Student: The target is an MPN domain-containing protein from a Deltaproteobacteria bacterium, and the binder is a nanobody, both numbered sequentially.

Target: MVIGIYLSTLELMRDLKISSYVLDMMLRHAEREYPNEACGIVIGPKTKRVALGVFPVKNIQDELHARDPQRYPRQAKTAYQMDPKEVKVVEKEAESKAFEPKLFYHSHPDHAVYFSDEDKAMACPWGEPSYPEVGHVVISVEQGKARAASEFYWNSMTKTFEERKLR

Starting nanobody: EVQLVESGGGLVQAGGSLRLFCAASGFTLSDYDTAWLRQAPGKRREWVALIKKDGSTHYADSVKDRFTISRDNAKNTVSLQMNSLKPEDTAIYFCARIDWGNGLLWGQGTQVTVSS

Structure prediction before any mutation:
Amino acid sequence: MVIGIYLSTLELMRDLKISSYVLDMMLRHAEREYPNEACGIVIGPKTKRVALGVFPVKNIQDELHARDPQRYPRQAKTAYQMDPKEVKVVEKEAESKAFEPKLFYHSHPDHAVYFSDEDKAMACPWGEPSYPEVGHVVISVEQGKARAASEFYWNSMTKTFEERKLR
Amino acid sequence: EVQLVESGGGLVQAGGSLRLFCAASGFTLSDYDTAWLRQAPGKRREWVALIKKDGSTHYADSVKDRFTISRDNAKNTVSLQMNSLKPEDTAIYFCARIDWGNGLLWGQGTQVTVSS
């Protein structure tokens, strides 16, 4: 049974530490934005596999939809686009601490946790992830309450995203 | 204020060449990964070529060895040299800056039409 204690070897390929505090911050943000999708970035040290700093980011999807509905046909209840000005602020904060992005997160109001074809297309603008080491947390918020959350992370060998439940 | 403008599209016969240009204003292109994407009528948007901040380049299999992406930091432009064009290369071509959070900043595009 020595190897049985290490059955989490499959999870060792995804060993990013996400504390209950970090998870709760994402969940509360997702609840506050209901019925719109919330989105944000979690950063942490380049030298450790730990997610530490949660940065909510404004979802500008409704603004983009109003300006260009052909390019952005969906609204903030079913889609998100992070405000690039706020993303830049998070980039500068991470740079100042020698941190890097660990998670990108968003919520699905009144839908289950899943990593949709749209989510994959956004993550993989050239067919593979722009940030292959960054996990994608999806949070289900039903009637204003966070009910479930999973991390989806890239497996470069299978060229697929794998799911790790967080709640 | 921040924008990308594509140019250089047009009509060309199969086997021919075109060079596309992407001019950036309001930010420095070399601070970001930059991609060329394309979308044919009735099809999904697909990636074509990528140049990373460090200058390394990547290509979709369908265009490998025919297309070359390059960046001119002095002019703050990215270009796409397209050789040996085929009718299936017909599309609107977009230049895109890639942000954290899977964001794309992209322009209005330039039409490329390859006749047989």

How does the design sit?

Tutor: In CDR3, W100 nestles among the target's I41, V87, V90, E91, A94, P101, F104 and Y131, while N102 touches target M122 and A123 and hydrogen-bonds to H136. Framework W47 and CDR2's L50 lie against the target's loop residue W126, and CDR1's Y32 hydrogen-bonds to target K88. Every structure and outcome here is computed, not measured.

Student: Is L50Q/D99E/N102V predicted to gain affinity?

Tutor: No, predicted affinity falls. Q50 adds a hydrogen bond to target W126, and E99 remains peripheral. V102, whose side chain cannot hydrogen-bond, trades target H136, M122 and A123 for Y80, which may be costly in this pose. The start remains our template, the best design so far.

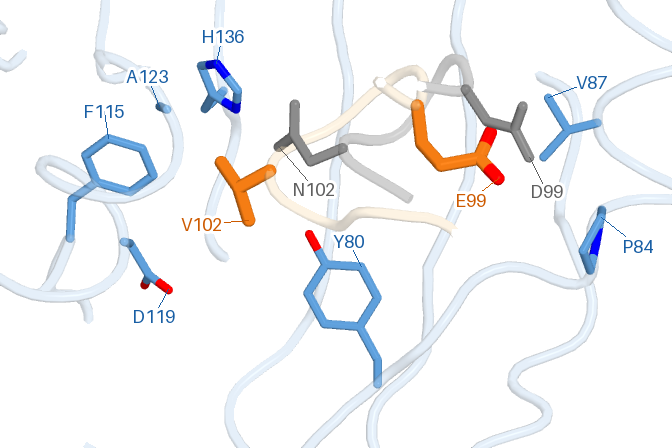
N102V and D99E near target Y80, V87 and H136, with old side chains gray, new ones orange and target residues blue. In every panel, a dashed line is a polar contact in that particular model; a bond that most other predictions lack is treated as absent in the text.

Student: Would H58K/I98S/N102L be expected to bind less well than the template?

Tutor: Yes, less well. K58 forms a salt bridge with target E128, S98 meets W126, and L102 reaches F104, M122 and Y131. However, the bond to target H136 goes again, and the binder's W47 and W100 lose P125 and V87 respectively. The gains apparently don't compensate.

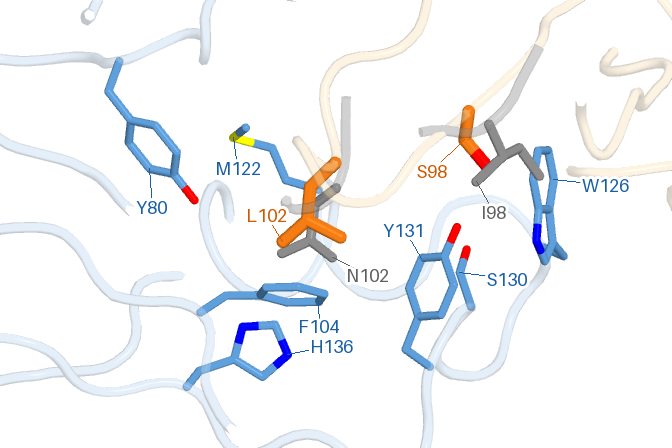
N102L and I98S with target F104, M122, W126 and Y131.

Student: With I98T/D99E/G101L, does the modelled binder hold on any differently?

Tutor: Yes, it loses hold. T98 engages target W126 and Y131, L101 settles against Y80, M82 and F104, and E99 still contributes little contact. The binder's W100 loses A94 and its N102 loses A123, so extra bulk between them may disturb both.

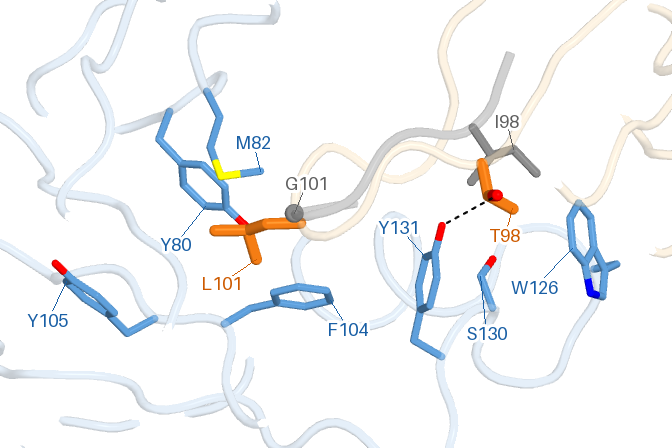
G101L and I98T with target Y80, M82, F104 and Y131.

Student: Would swapping the template for Y32D/I98F improve our hit?

Tutor: No, it is a predicted setback. F98 rests on target S130. D32 turns the hydrogen bond with target K88 into a salt bridge, but also brings negative charge near E91 on the same helix, which may offset the attraction.

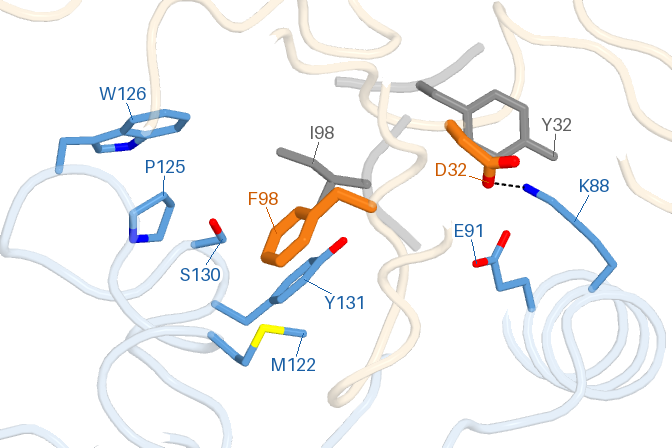
I98F and Y32D with target K88, E91 and S130.

Student: How does D33A/H58K alter the predicted interaction?

Tutor: It is enhanced, and this becomes the template. Neither position had a steady contact before. Now the pose shifts: CDR1's A33 fits against target S130 and Y131, bonding to Y131 through its backbone, while CDR2's K58 lies along W126 and bonds to its backbone. The binder's D31 also pairs with target K46, and Y32 moves onto E91. Replacing a charged aspartate with a small alanine plausibly lets CDR1 approach, though the mutations share the credit.

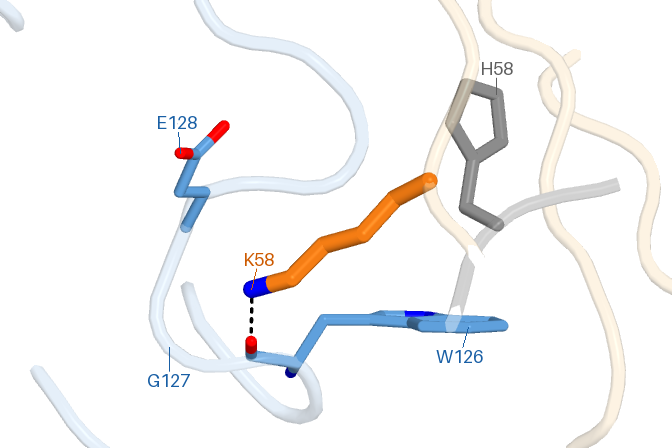
H58K with target W126, G127 and E128.

Student: Does L29F/I98Q raise the predicted affinity?

Tutor: No, it drops sharply. Position 29 stays off the interface. Q98 keeps isoleucine's contacts with target S130 and Y131 and adds hydrogen bonds to S130 and the M122 backbone. Yet the pose shifts, separating the binder's D31 from K46 and Y32 from E91. Phenylalanine might reshape CDR1 from within, but that is an inference.

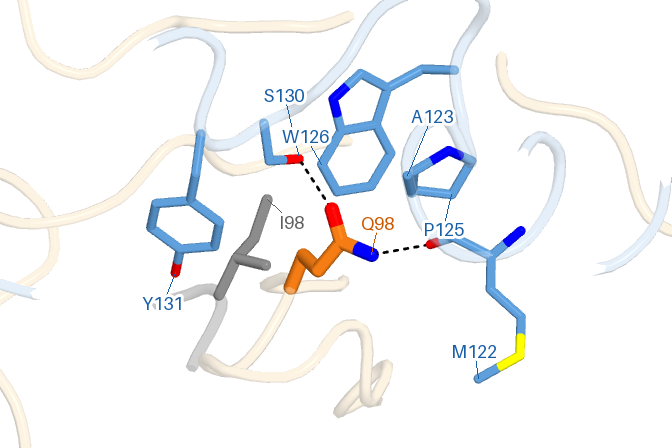
I98Q with target M122, W126, S130 and Y131.

Student: Is Y32P/K58N modelled to bind less well?

Tutor: Yes, far less well. P32 leaves target E91 for Y131, and N58 touches W126 without lysine's hydrogen bond. In the shifted pose, the binder's A33 loses S130 and its bond to Y131. Proline restricts the backbone, which could misplace that neighbour.

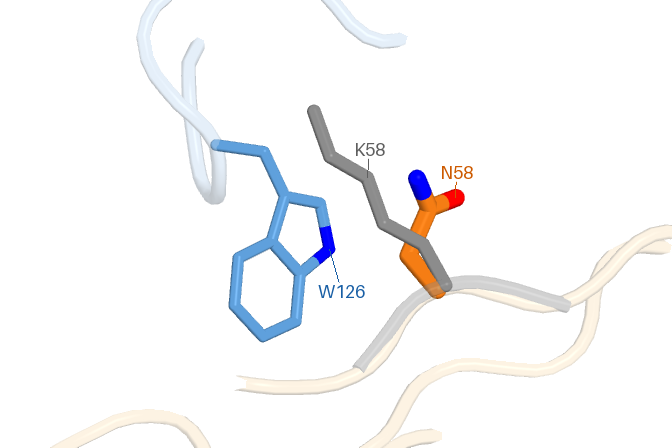
K58N near target W126, with the old binder laid onto the new pose.

Student: Does T28H/K58R/G101F change the predicted hold?

Tutor: Yes, it loses much of it. Previously T28 hydrogen-bonded to target E95, K58 bonded to the W126 backbone, and G101 grazed M82 and V87. The variant has no reliable placement, so its contacts cannot explain the result.

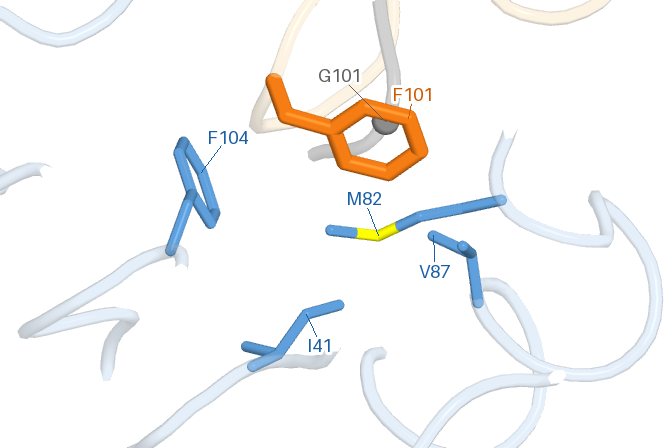
G101F with target I41, M82, V87 and F104.

Student: Would A33G/I98E be an improvement?

Tutor: No, a large setback is predicted. G33 only brushes target W126, giving up S130 and Y131. E98 still touches those two, but both binder positions lose their backbone bonds to Y131 as the pose shifts. Removing alanine's methyl and adding charge beside a loop carrying target E128 could each hurt.

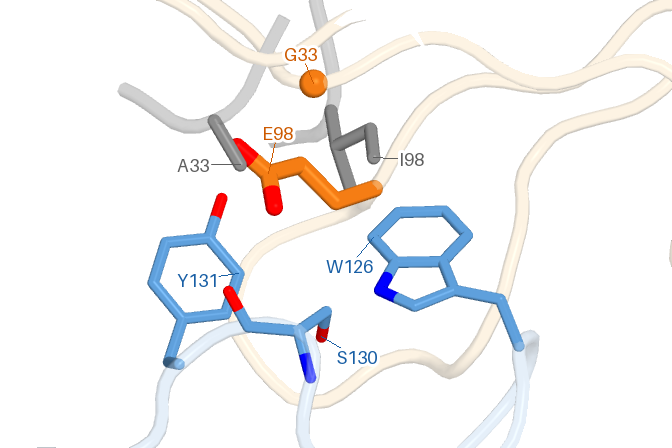
I98E and A33G with target W126, S130 and Y131.

Student: What does F27Y/Y32N/L50I do to the modelled interaction?

Tutor: It diminishes it. I50 still meets target W126, but Y27 loses a faint contact with E95, and N32 no longer reaches E91. The pose shifts, and the binder's D31 and A33 lose K46 and S130 respectively. A loosened CDR1 seems the likely cost.

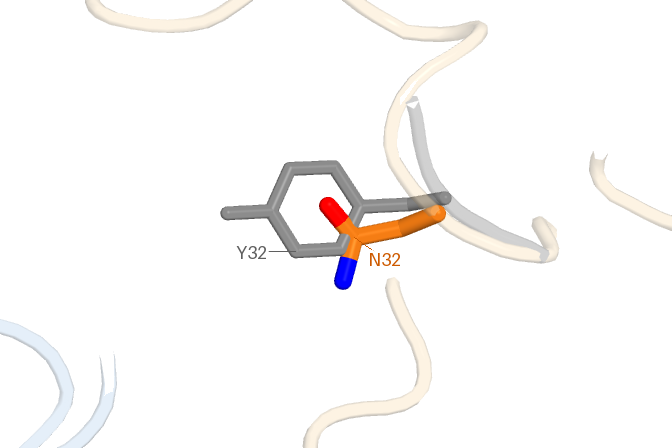
Y32N, with the old binder laid onto the new pose and no target residue close enough to draw.

Student: Is K53R/I98Q/L104R a predicted gain in affinity?

Tutor: Yes, and all three enter the template. CDR2's R53 keeps lysine's salt bridges to target E100 and E133 and now packs against both, as its broad, flat charged group allows. R104 reaches target P125 and W126, where leucine had no steady contact, and framework L37 joins it on W126. Q98 preserves the contacts with S130 and Y131. Since I98Q fared badly alongside L29F, its effect evidently cannot be read from either round alone.

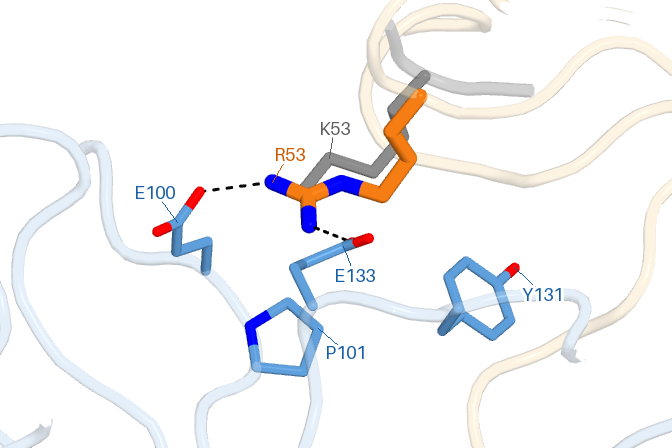
K53R with target E100, Y131 and E133.

Student: Should we expect D31E/R53L to bind less well?

Tutor: Yes, much less well. E31 keeps the salt bridge to target K46. L53 still touches Y131 but cannot pair with E100 or E133, and the binder's R97 loses its bridge to E91. Leaving that acidic pair without a positive partner is the likeliest cause.

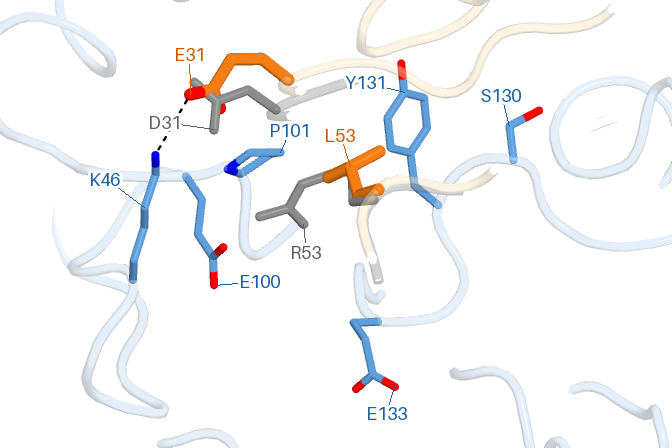
R53L and D31E with target K46, E100, Y131 and E133.

Student: With T57I/N102G/G103N, does the binder hold on differently?

Tutor: Yes, it is predicted to hold better, so this is the new template. N102 had been bonding to the target's M82 backbone. G102 lets go, and N103, previously an uninvolved glycine, takes over that bond and also touches P84. The binder's W47, A96 and Q98 gain target G127, W126 and P125 respectively. Moving the amide along may seat CDR3 better, though I57, still without a steady contact, could help indirectly.

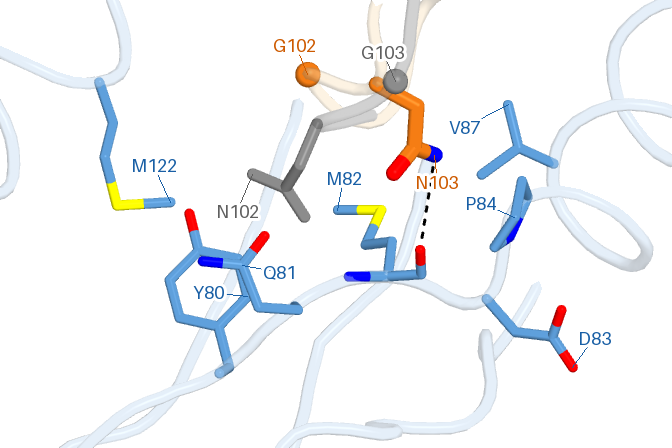
G103N and N102G with target Q81, M82 and P84.

Student: Would Y32R/L50F/K52H improve our hit?

Tutor: No, it is a major predicted setback. R32 replaces tyrosine's hydrogen bond to target E91 with salt bridges to E91 and E95, and F50 adds S130 to its W126 contact. H52 bonds to the S130 backbone but loses lysine's bridge to E128, which the binder's K58 picks up while nearing target K159, a like charge. These exchanges don't clearly explain so large a loss.

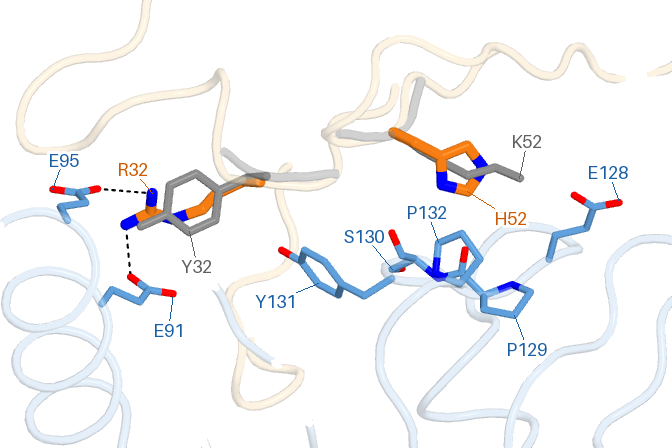
K52H and Y32R with target E91, E95, E128 and S130.

Student: How does Y32H/L50T/W100F alter the interaction?

Tutor: The predicted interaction is greatly diminished. H32 moves its hydrogen bond from target E91 to Y131, while the binder's A33 loses Y131. T50 scarcely reaches W126. F100 keeps most of tryptophan's partners, exchanging A94 for I41. Three smaller side chains probably fit less snugly, but none can be singled out.

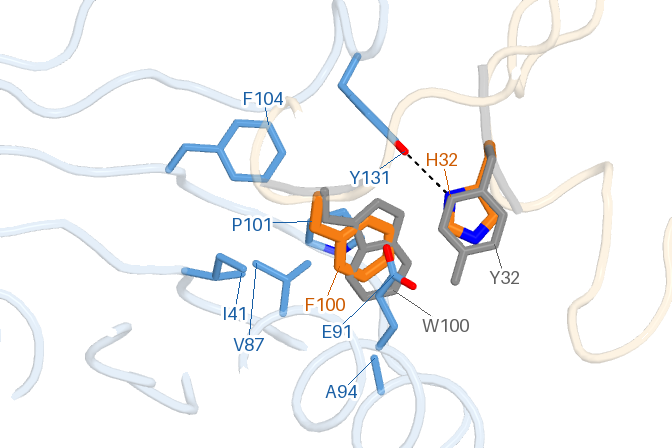
W100F and Y32H with target I41, E91, F104 and Y131.

Student: Is T34G/Q98R/N103G predicted to increase affinity?

Tutor: No, it reduces it greatly. Position 34 only skims target W126 either way, and R98 keeps glutamine's contacts while adding a bond to the M122 backbone. G103 abandons M82 and P84. With glycine at both 102 and 103, neither anchors that stretch, a plausible cause, although G34 might also loosen the fold.

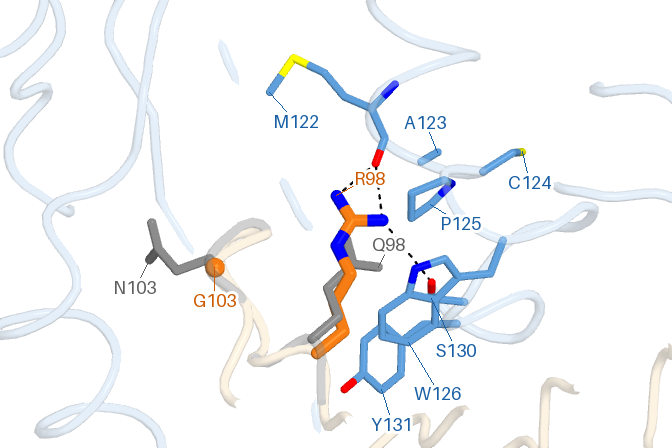
Q98R and N103G with target M122, P125, W126 and S130.

Student: Which design comes out best?

Tutor: The one carrying D33A/K53R/T57I/H58K/I98Q/N102G/G103N/L104R. It is predicted to bind far better than the start, with a confidently modelled interface.

Final nanobody: EVQLVESGGGLVQAGGSLRLFCAASGFTLSDYATAWLRQAPGKRREWVALIKRDGSIKYADSVKDRFTISRDNAKNTVSLQMNSLKPEDTAIYFCARQDWGGNRLWGQGTQVTVSS

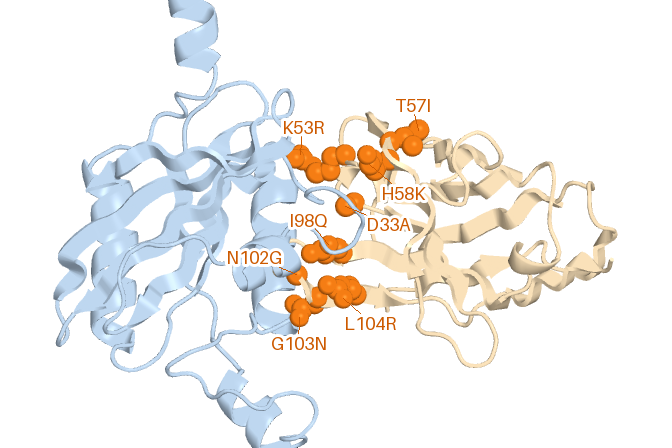
The whole final complex, target pale blue and binder pale orange, with side chains that differ from the start as orange spheres.

Student: What does this target want from a binder?

Tutor: The predictions favor enclosing target W126 with the binder's nonpolar A35, L37, W47, L50 and A96, plus Q98 and R104. They favor a small alanine at 33 against target S130 and Y131, and a neutral hydrogen-bonding side chain at 98. CDR2 does best with positive charge: K52 and K58 by target E128, and R53 for E100 and E133. The large aromatic W100 occupies the patch around target A94, P101, F104 and Y131, Y32 meets E91, and an asparagine at 103 holds the M82 backbone.

They disfavor variants that replace Y32 or L50, put bulk at 101, remove the charge at 53, or leave glycine at both 102 and 103. Those mutations all came in combinations, so each warning is tentative. Across the rounds, new contacts often fail to pay when existing anchors slip.